Side-chain replacements in a minibinder against a CBS domain-containing protein

The target is a CBS domain-containing protein from Rhodobacterales, possibly a single domain of it: MVIRSVAEAIRGQALARAAPGDSLRQACLAMRAADAAAVAVMTGPRLEGILCETDVIRRGICESRGMDVTQVAEVMTRDPRSIGADAGLAEALDVMLKAGIRHLPVLAAGQVAGILSMRDIPAGYRVMVDRFLAARAGPRPLEERARPH

The starting design is a helical minibinder of 71 residues: SVDYEKVLKYLEEAEDLMAAIDFFKALIKRLTVELADASPEAKRAFKKFYFRGLDILGERYQEAMEKGEVQ

Predicted complex (target, then binder):
């Protein structure tokens, strides 16, 4: 059986990237230019972090940070979880769902090859993994619904 | 111990895809408990087995959807 890879899912992708010292505005412009919802934050070839649209909103805008003066390094997720380009798509989705993240930097031979978004994964994988991860029959107990962090 | 390659072959070949998914889910839950104190090598082998099984079932489900055989 041939398993679709992460590499296949990001084929032809323009890598959205930013430097740690870039402003949040510069990072958002890079996202727009690449039609992406996240940037890889890099120093040369080295991956330092990831910054997603939700990070800009939650850690920038909601914190009243100035878009032109706040550096990406101040709000990015450092040492992000990554995935190998040869990994399968169900594996990638499992990692995303368990970690509560929607974007994974993709590494090929130790280099950043792209960013996998949950939207890049065909719907069938999501339906299967959701069925696999379904934990409970019936309504959730009230204590599980209690205020999350 | 569980023969991982035999399980993976079953996941690939089982006629009833939903039964295969449910079987694998139950097996992973069991092995997670049984291997909680296992050596690092055994845990790495289990993790590799888990991801290989997910990829097989995910691809099978996607193909079934493309054929209109599941939702």
């Amino acid at each position: 059986m041939v398993i679709r890879s992460v590499a296949e899912a990001i084929r032809g992708q323009a890598l959205a990237r930013a430097a740690p010292g870039d402003s949040l505005r510069q990072a958002c412009l890079a996202m727009r230019a690449a039609d992406a919802a996240a940037v890889a934050v890099m120093t040369g070839p080295r991956l330092e972090g990831i910054l997603c649209e939700t990070d800009v909103i939650r850690r920038g805008i909601c914190e009243s940070r100035g878009m032109d003066v706040t550096q990406v390094a101040e709000v990015m997720t450092r040492d992000p979880r990554s995935i190998g380009a040869d990994a399968g798509l169900a594996e990638a989705l499992d990692v995303m769902l368990k970690a509560g993240i929607r974007h994974l930097p993709v590494l090929a031979a130790g280099q950043v090859a792209g960013i996998l978004s949950m939207r890049d994964i065909p719907a069938g994988y999501r339906v299967m993994v959701d069925r696999f991860l379904a934990a409970r029959a019936g309504p959730r107990p009230l204590e599980e619904r209690a205020r999350p962090h | 111990s569980v023969d991982y390659e035999k399980v993976l072959k079953y996941l690939e070949e089982a006629e009833d895809l939903m039964a295969a998914i449910d079987f694998f889910k139950a097996l992973i839950k069991r092995l997670t408990v049984e291997l909680a104190d296992a050596s690092p090598e055994a845990k790495r082998a289990f993790k590799k087995f888990y991801f290989r099984g997910l990829d097989i079932l995910g691809e099978r489900y996607q193909e079934a959807m493309e054929k209109g055989e599941v939702q």

The site comprises the target's N-terminal Met1 to Arg4, the stretch from Gly88 to Asp94, and a largely helical segment from Pro122 to Arg136. The binder meets it mainly with its third helix, supported by the second. Binder residues discussed here are numbered between 12 and 66; all others belong to the target. Each trial alters the best design so far, called the current lead. Every structure and every effect on binding described here is predicted by computation rather than measured.

Trial 1 makes the replacement Glu59→Asp, which confers no appreciable change in predicted binding, so the starting design remains the current lead. In the third helix, Glu59 forms a salt bridge with the target's Arg4 and a hydrogen bond with Tyr125. The shorter aspartate keeps the bond to Tyr125 and exchanges the salt bridge for a hydrogen bond to the Arg4 backbone. This polar patch seems to accommodate either acid.

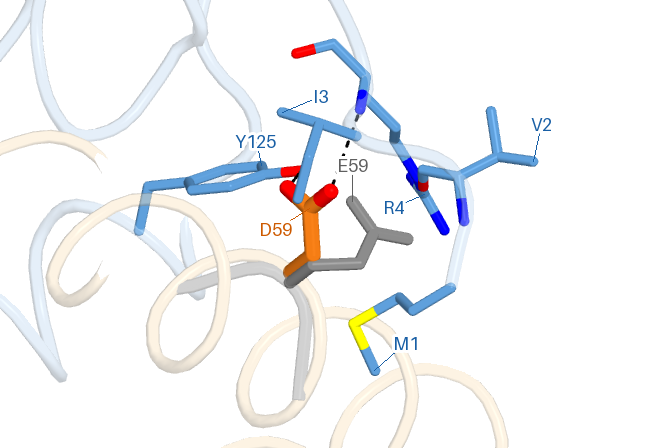
Glu59→Asp beside the target's Ile3, Arg4 and Tyr125, with the old side chain gray, the new one orange and target residues blue. These views use one predicted model apiece and draw its polar contacts as dashes; the text goes by what most predictions agree on, which may be fewer bonds.

Trial 2 combines Phe24→Ile and Lys25→Leu in the second helix. According to the model, the pair probably impairs recognition of the target, and it is not kept. Both original residues lie against the target's Phe132. Leu25 retains that contact and adds Met128 and Arg131, but Ile24 has no lasting contact, the binder shifts, and its Tyr50 also leaves Phe132. Thinner coverage of this ring may be the cost, though the two replacements cannot be separated.

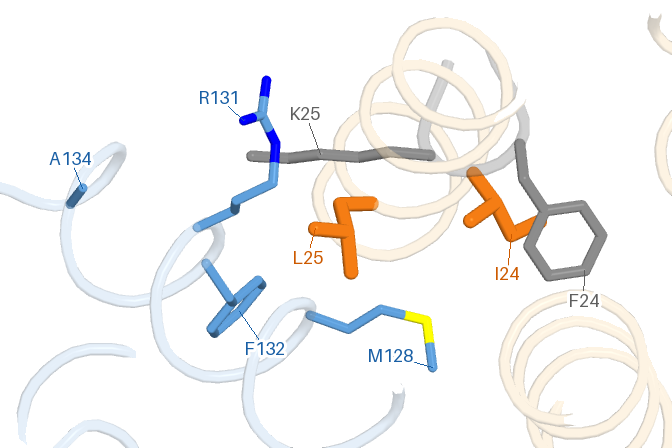
Phe24→Ile and Lys25→Leu with the target's Met128, Arg131 and Phe132.

In trial 3, when Phe51→Ile is introduced into the current lead, predicted binding declines sharply, and phenylalanine stays. Its ring, on the third helix, rests against the target's Glu91 and Asp94, whereas isoleucine reaches only Glu91. The binder's Asp55 also loses Ile3, and Glu12 loses Met1. A broad, flat side chain apparently covers this surface better than a short, branched one.

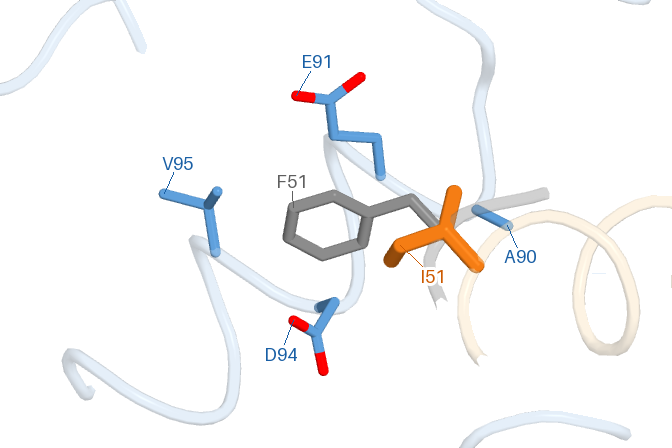
Phe51→Ile with the target's Ala90, Glu91 and Asp94.

Trial 4 pairs Asp22→Glu with Ala26→Arg in the second helix. Predicted affinity increases, and this design becomes the current lead. Asp22 forms a salt bridge with the target's Arg131, yet neither new residue touches the target consistently. Elsewhere, the binder's Asp55 gains a hydrogen bond to the Leu89 backbone and Leu57 reaches Phe132. The local contacts do not explain the gain. Glutamate and arginine one turn apart could stabilize the helix, but that is conjecture.

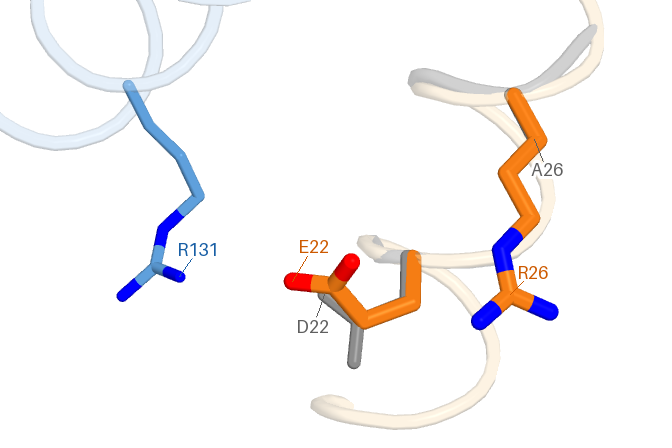
Asp22→Glu and Ala26→Arg near the target's Arg131, with the old binder laid onto the new pose.

Trial 5 introduces Asp55→Phe and Ile56→Phe. In their presence, modelled binding appears greatly diminished, and both are discarded. In the current lead, Asp55 sits among the target's Ile3, Gly88 and Tyr125 and forms hydrogen bonds with the backbone of Leu89 and Ala90, while Ile56 touches Met1 and Ile3. The variant cannot be placed reliably on the target. Phenylalanine cannot supply those hydrogen bonds, and the added bulk at either position may crowd the site.

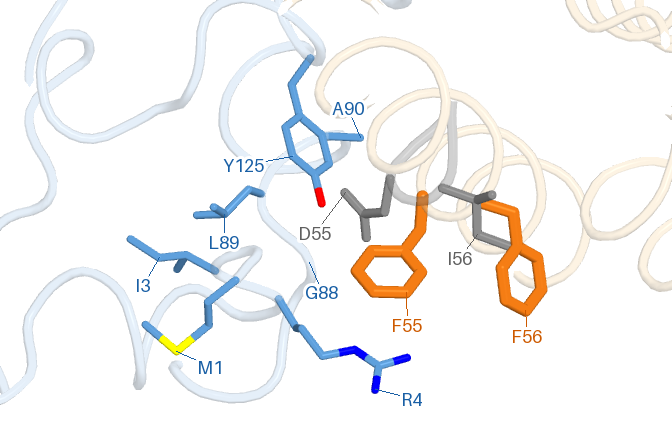
Asp55→Phe and Ile56→Phe with the target's Met1, Ile3, Leu89, Ala90 and Tyr125.

Trial 6 joins Ala36→Trp to Leu57→Tyr. Owing to the pair, the modelled complex weakens markedly, and the current lead is unchanged. Position 36, in a loop, goes from no stable contact to touching the target's Arg147. In the third helix, Leu57 spans Met128 and Phe132, but tyrosine keeps only Met128, and the binder's Ile21 and Tyr61 lose that methionine. The larger, more polar residue may disturb this hydrophobic cluster, although the tryptophan could also contribute.

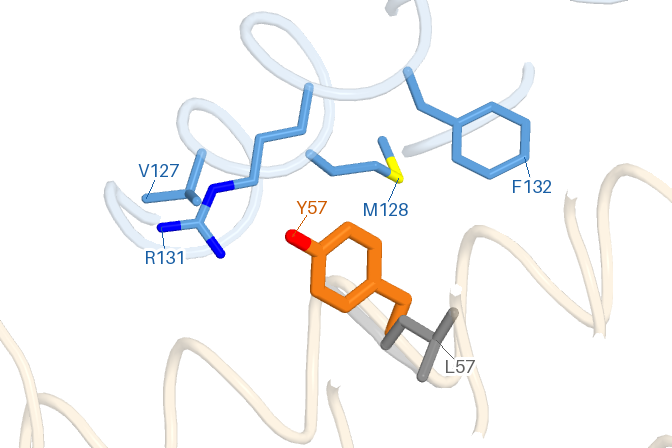
Leu57→Tyr with the target's Val127, Met128, Arg131 and Phe132.

Trial 7 tests Met65→Leu. Judged against the current lead, it confers improved predicted binding and is carried forward. Both side chains, late in the third helix, touch the target's Ala123, so the contacts alone do not account for the difference. Leucine is less flexible than methionine and may lose less freedom on settling against this small nonpolar residue.

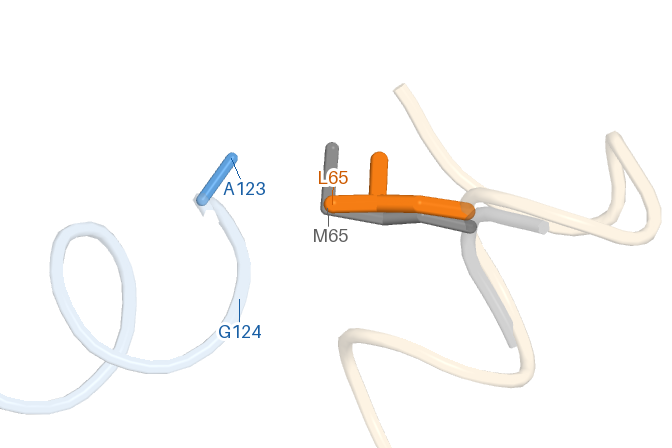
Met65→Leu with the target's Ala123 and Gly124.

Trial 8 combines Tyr50→Arg and Gly58→Ala, which in the model probably leave recognition intact; neither is adopted. Tyr50 contacts the target's Phe132 and Arg136, while arginine contacts Leu133 instead. Gly58 only grazes Gly124, Tyr125 and Met128, and the methyl group of alanine makes fuller contact with the latter two. Both third-helix replacements seem tolerable, though a gain at one could mask a loss at the other.

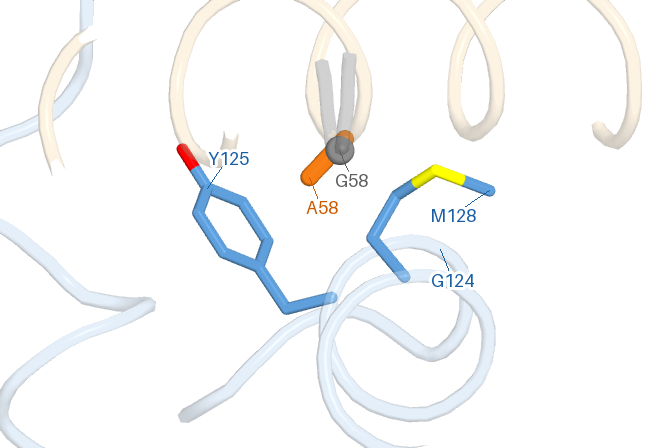
Gly58→Ala with the target's Gly124, Tyr125 and Met128.

In trial 9, when Leu54→Ile and Tyr61→Val enter the current lead, computed binding declines steeply, and the pair is dropped. Leu54 lies between the target's Ala90 and Phe132; isoleucine keeps both and adds Met128 and Val129. Tyr61 covers Gly124, Val127 and Met128, of which valine misses Val127. Additional neighbours thus do not guarantee a better design. Both new residues branch at the β-carbon, which helices tolerate less well, and either could be responsible.

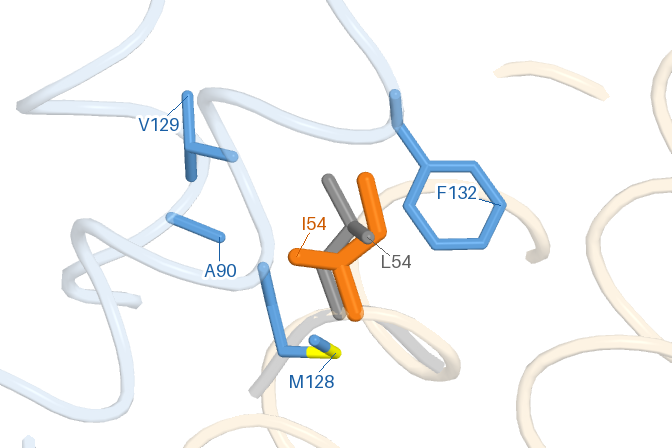
Leu54→Ile with the target's Ala90, Met128, Val129 and Phe132.

Trial 10 couples Asp55→Phe with Arg60→Trp. Relative to the current lead, predicted affinity decreases greatly, and neither is retained. Asp55 normally forms a hydrogen bond with the target's Ala90 backbone and Arg60 lies against Met1, but the variant has no dependable bound arrangement. Because trial 5 shares both Phe55 and this outcome, suspicion falls on position 55, although that replacement is never tested alone.

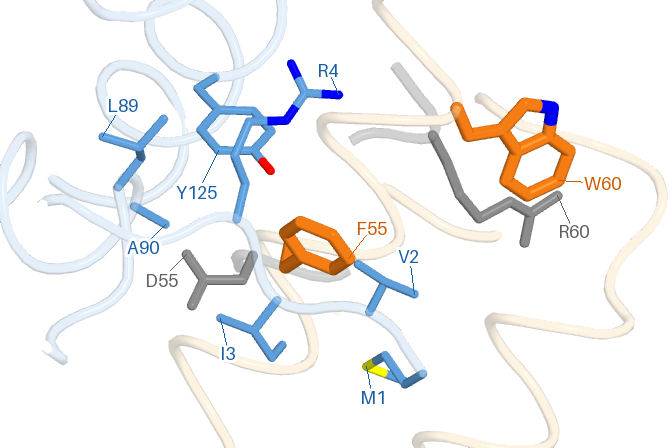
Asp55→Phe and Arg60→Trp with the target's Met1, Ile3, Ala90 and Tyr125.

Trial 11 makes the replacement Tyr61→Phe. In its presence, predicted binding appears much diminished, so tyrosine is kept. Phenylalanine preserves the contacts with the target's Gly124, Val127 and Met128 and adds Arg131, which leaves the loss unexplained. The missing hydroxyl has no identified hydrogen-bond partner on the target. Still, valine in trial 9 also lacks it, consistent with a preference for tyrosine itself.

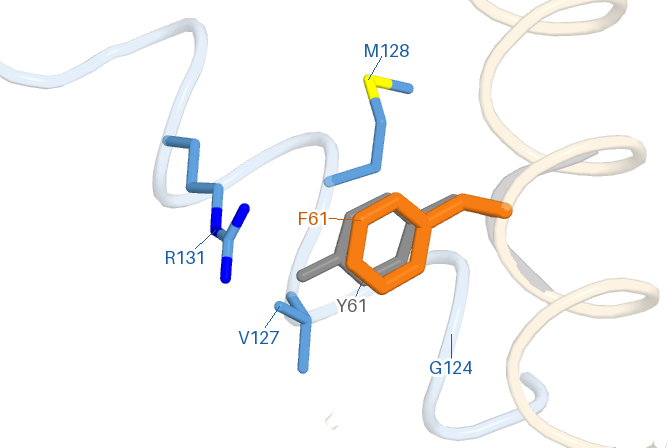
Tyr61→Phe with the target's Gly124, Val127, Met128 and Arg131, the old binder laid onto the new pose.

Trial 12 pairs Tyr50→Phe with Glu59→Asp. The modelled complex stays about as stable as before, and the current lead stands. Phe50 keeps the target's Phe132 and trades Arg136 for Leu133. Asp59 still touches Met1 and Tyr125, but lacks both the Arg4 salt bridge and the Tyr125 hydrogen bond. Neither of these polar links, nor the hydroxyl at position 50, seems essential.

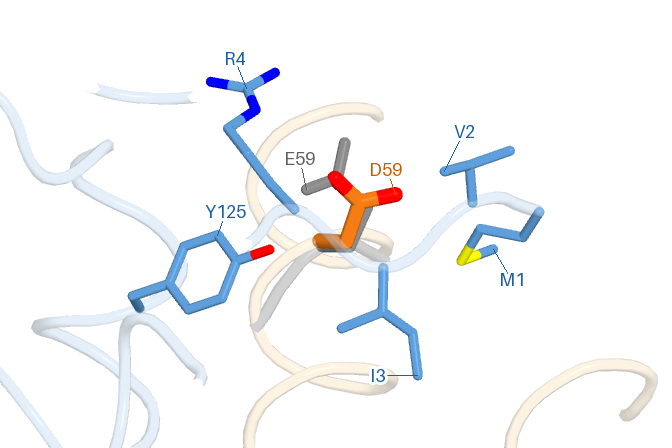
Glu59→Asp with the target's Met1, Arg4 and Tyr125.

Trial 13 tests Glu12→Met in the first helix. Against the current lead it confers essentially no change in predicted binding and is not taken up. Glutamate touches the target's Met1 and forms a hydrogen bond with its backbone; methionine keeps only the contact. The bond probably contributes little, as might be expected at an exposed chain end.

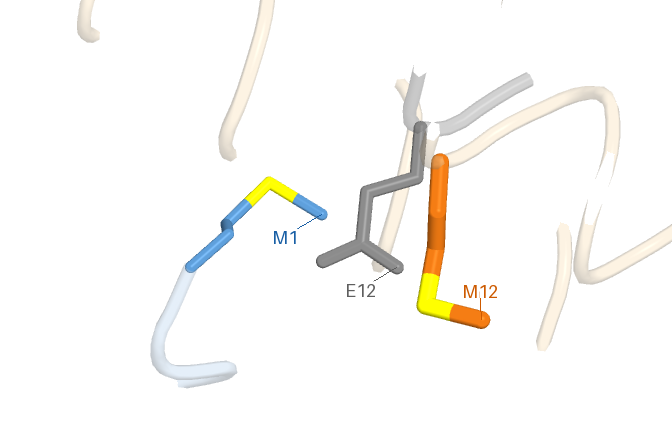
Glu12→Met with the target's Met1.

Trial 14 introduces Leu54→Glu, which by the model's estimate probably impairs recognition severely and is rejected. Leucine occupies the nonpolar space between the target's Ala90 and Phe132, and with glutamate no reliable complex emerges. Burying a carboxylate there would strip it of water without an obvious compensating partner, a likely reason for the loss.

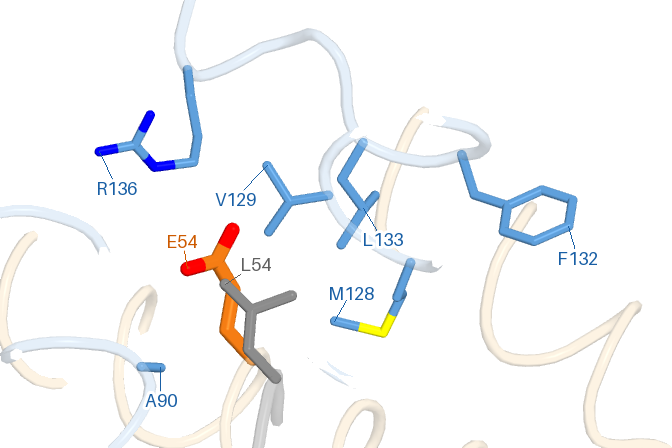
Leu54→Glu with the target's Ala90, Met128, Val129 and Phe132.

In trial 15, when Gly58→Asn is placed in the current lead, predicted binding declines drastically, and glycine remains. Glycine lightly brushes the target's Gly124, Tyr125 and Met128, whereas the asparagine variant finds no convincing placement. Since alanine is accommodated in trial 8, the gap appears to admit a methyl group but not a larger, polar amide.

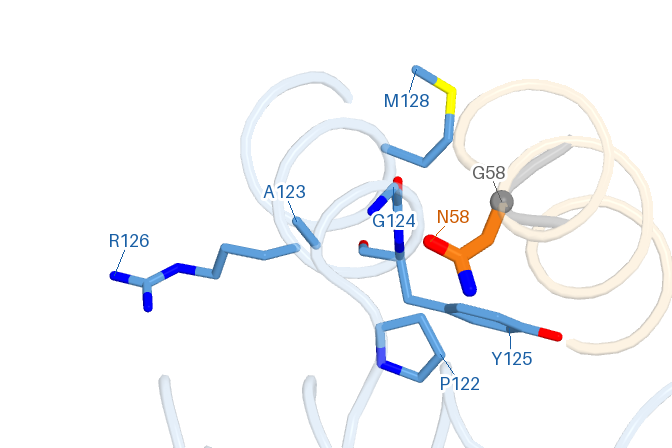
Gly58→Asn with the target's Gly124, Tyr125 and Met128, the variant laid onto the earlier design's pose.

Trial 16 combines Glu59→Asn and Arg60→Met. Computed affinity decreases, and the current lead is retained. Asn59 gives up the links to the target's Arg4 and Tyr125 and only skims Val2, Ile3 and Tyr125. Met60 lacks the arginine's contact with Met1, which the binder's Glu12 also loses. As Asp59 is tolerated without those links in trial 12, the cause may be the lost negative charge or the looser hold on the N-terminus.

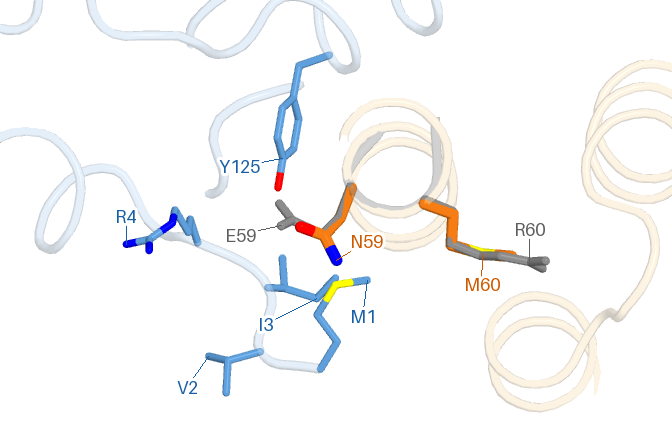
Glu59→Asn and Arg60→Met with the target's Met1, Val2, Ile3, Arg4 and Tyr125.

The best design overall is that of trial 7, carrying Asp22→Glu, Ala26→Arg and Met65→Leu. It is predicted to bind far better than the starting design, and its interface is modelled with confidence.

Its sequence is: SVDYEKVLKYLEEAEDLMAAIEFFKRLIKRLTVELADASPEAKRAFKKFYFRGLDILGERYQEALEKGEVQ

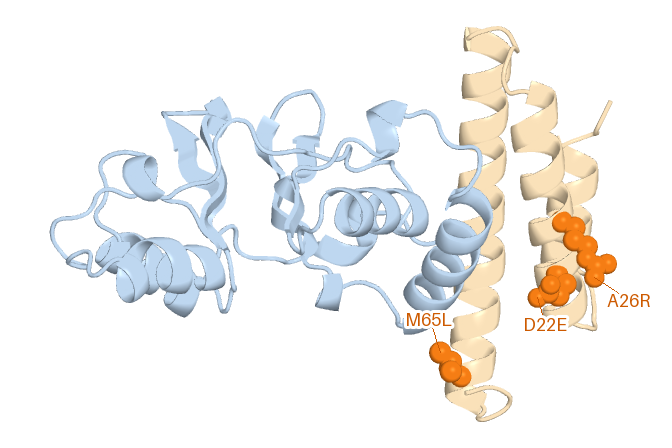
The whole final complex, with the target pale blue, the binder pale orange and side chains that differ from the start as orange spheres.

For this target, the predictions favor a binder whose third helix carries the interface, with nonpolar cover for the target's Ala90, Met128 and Phe132. Single replacements support phenylalanine at binder position 51, leucine rather than a charged residue at 54, glycine rather than asparagine at 58, tyrosine at 61 and leucine at 65. Paired replacements suggest, less firmly, keeping Phe24 and Leu57 in the hydrophobic cluster, Asp55 against the target's backbone at Ala90, and an acid at 59 with Arg60 near the target's N-terminus. Glu22 and Arg26 are favored together despite making no lasting contact, while positions 12 and 50 appear permissive. The changes to avoid are charge at 54, anything much larger than alanine at 58, an aromatic ring at 55, and trimming of the aromatic side chains at 51 and 61.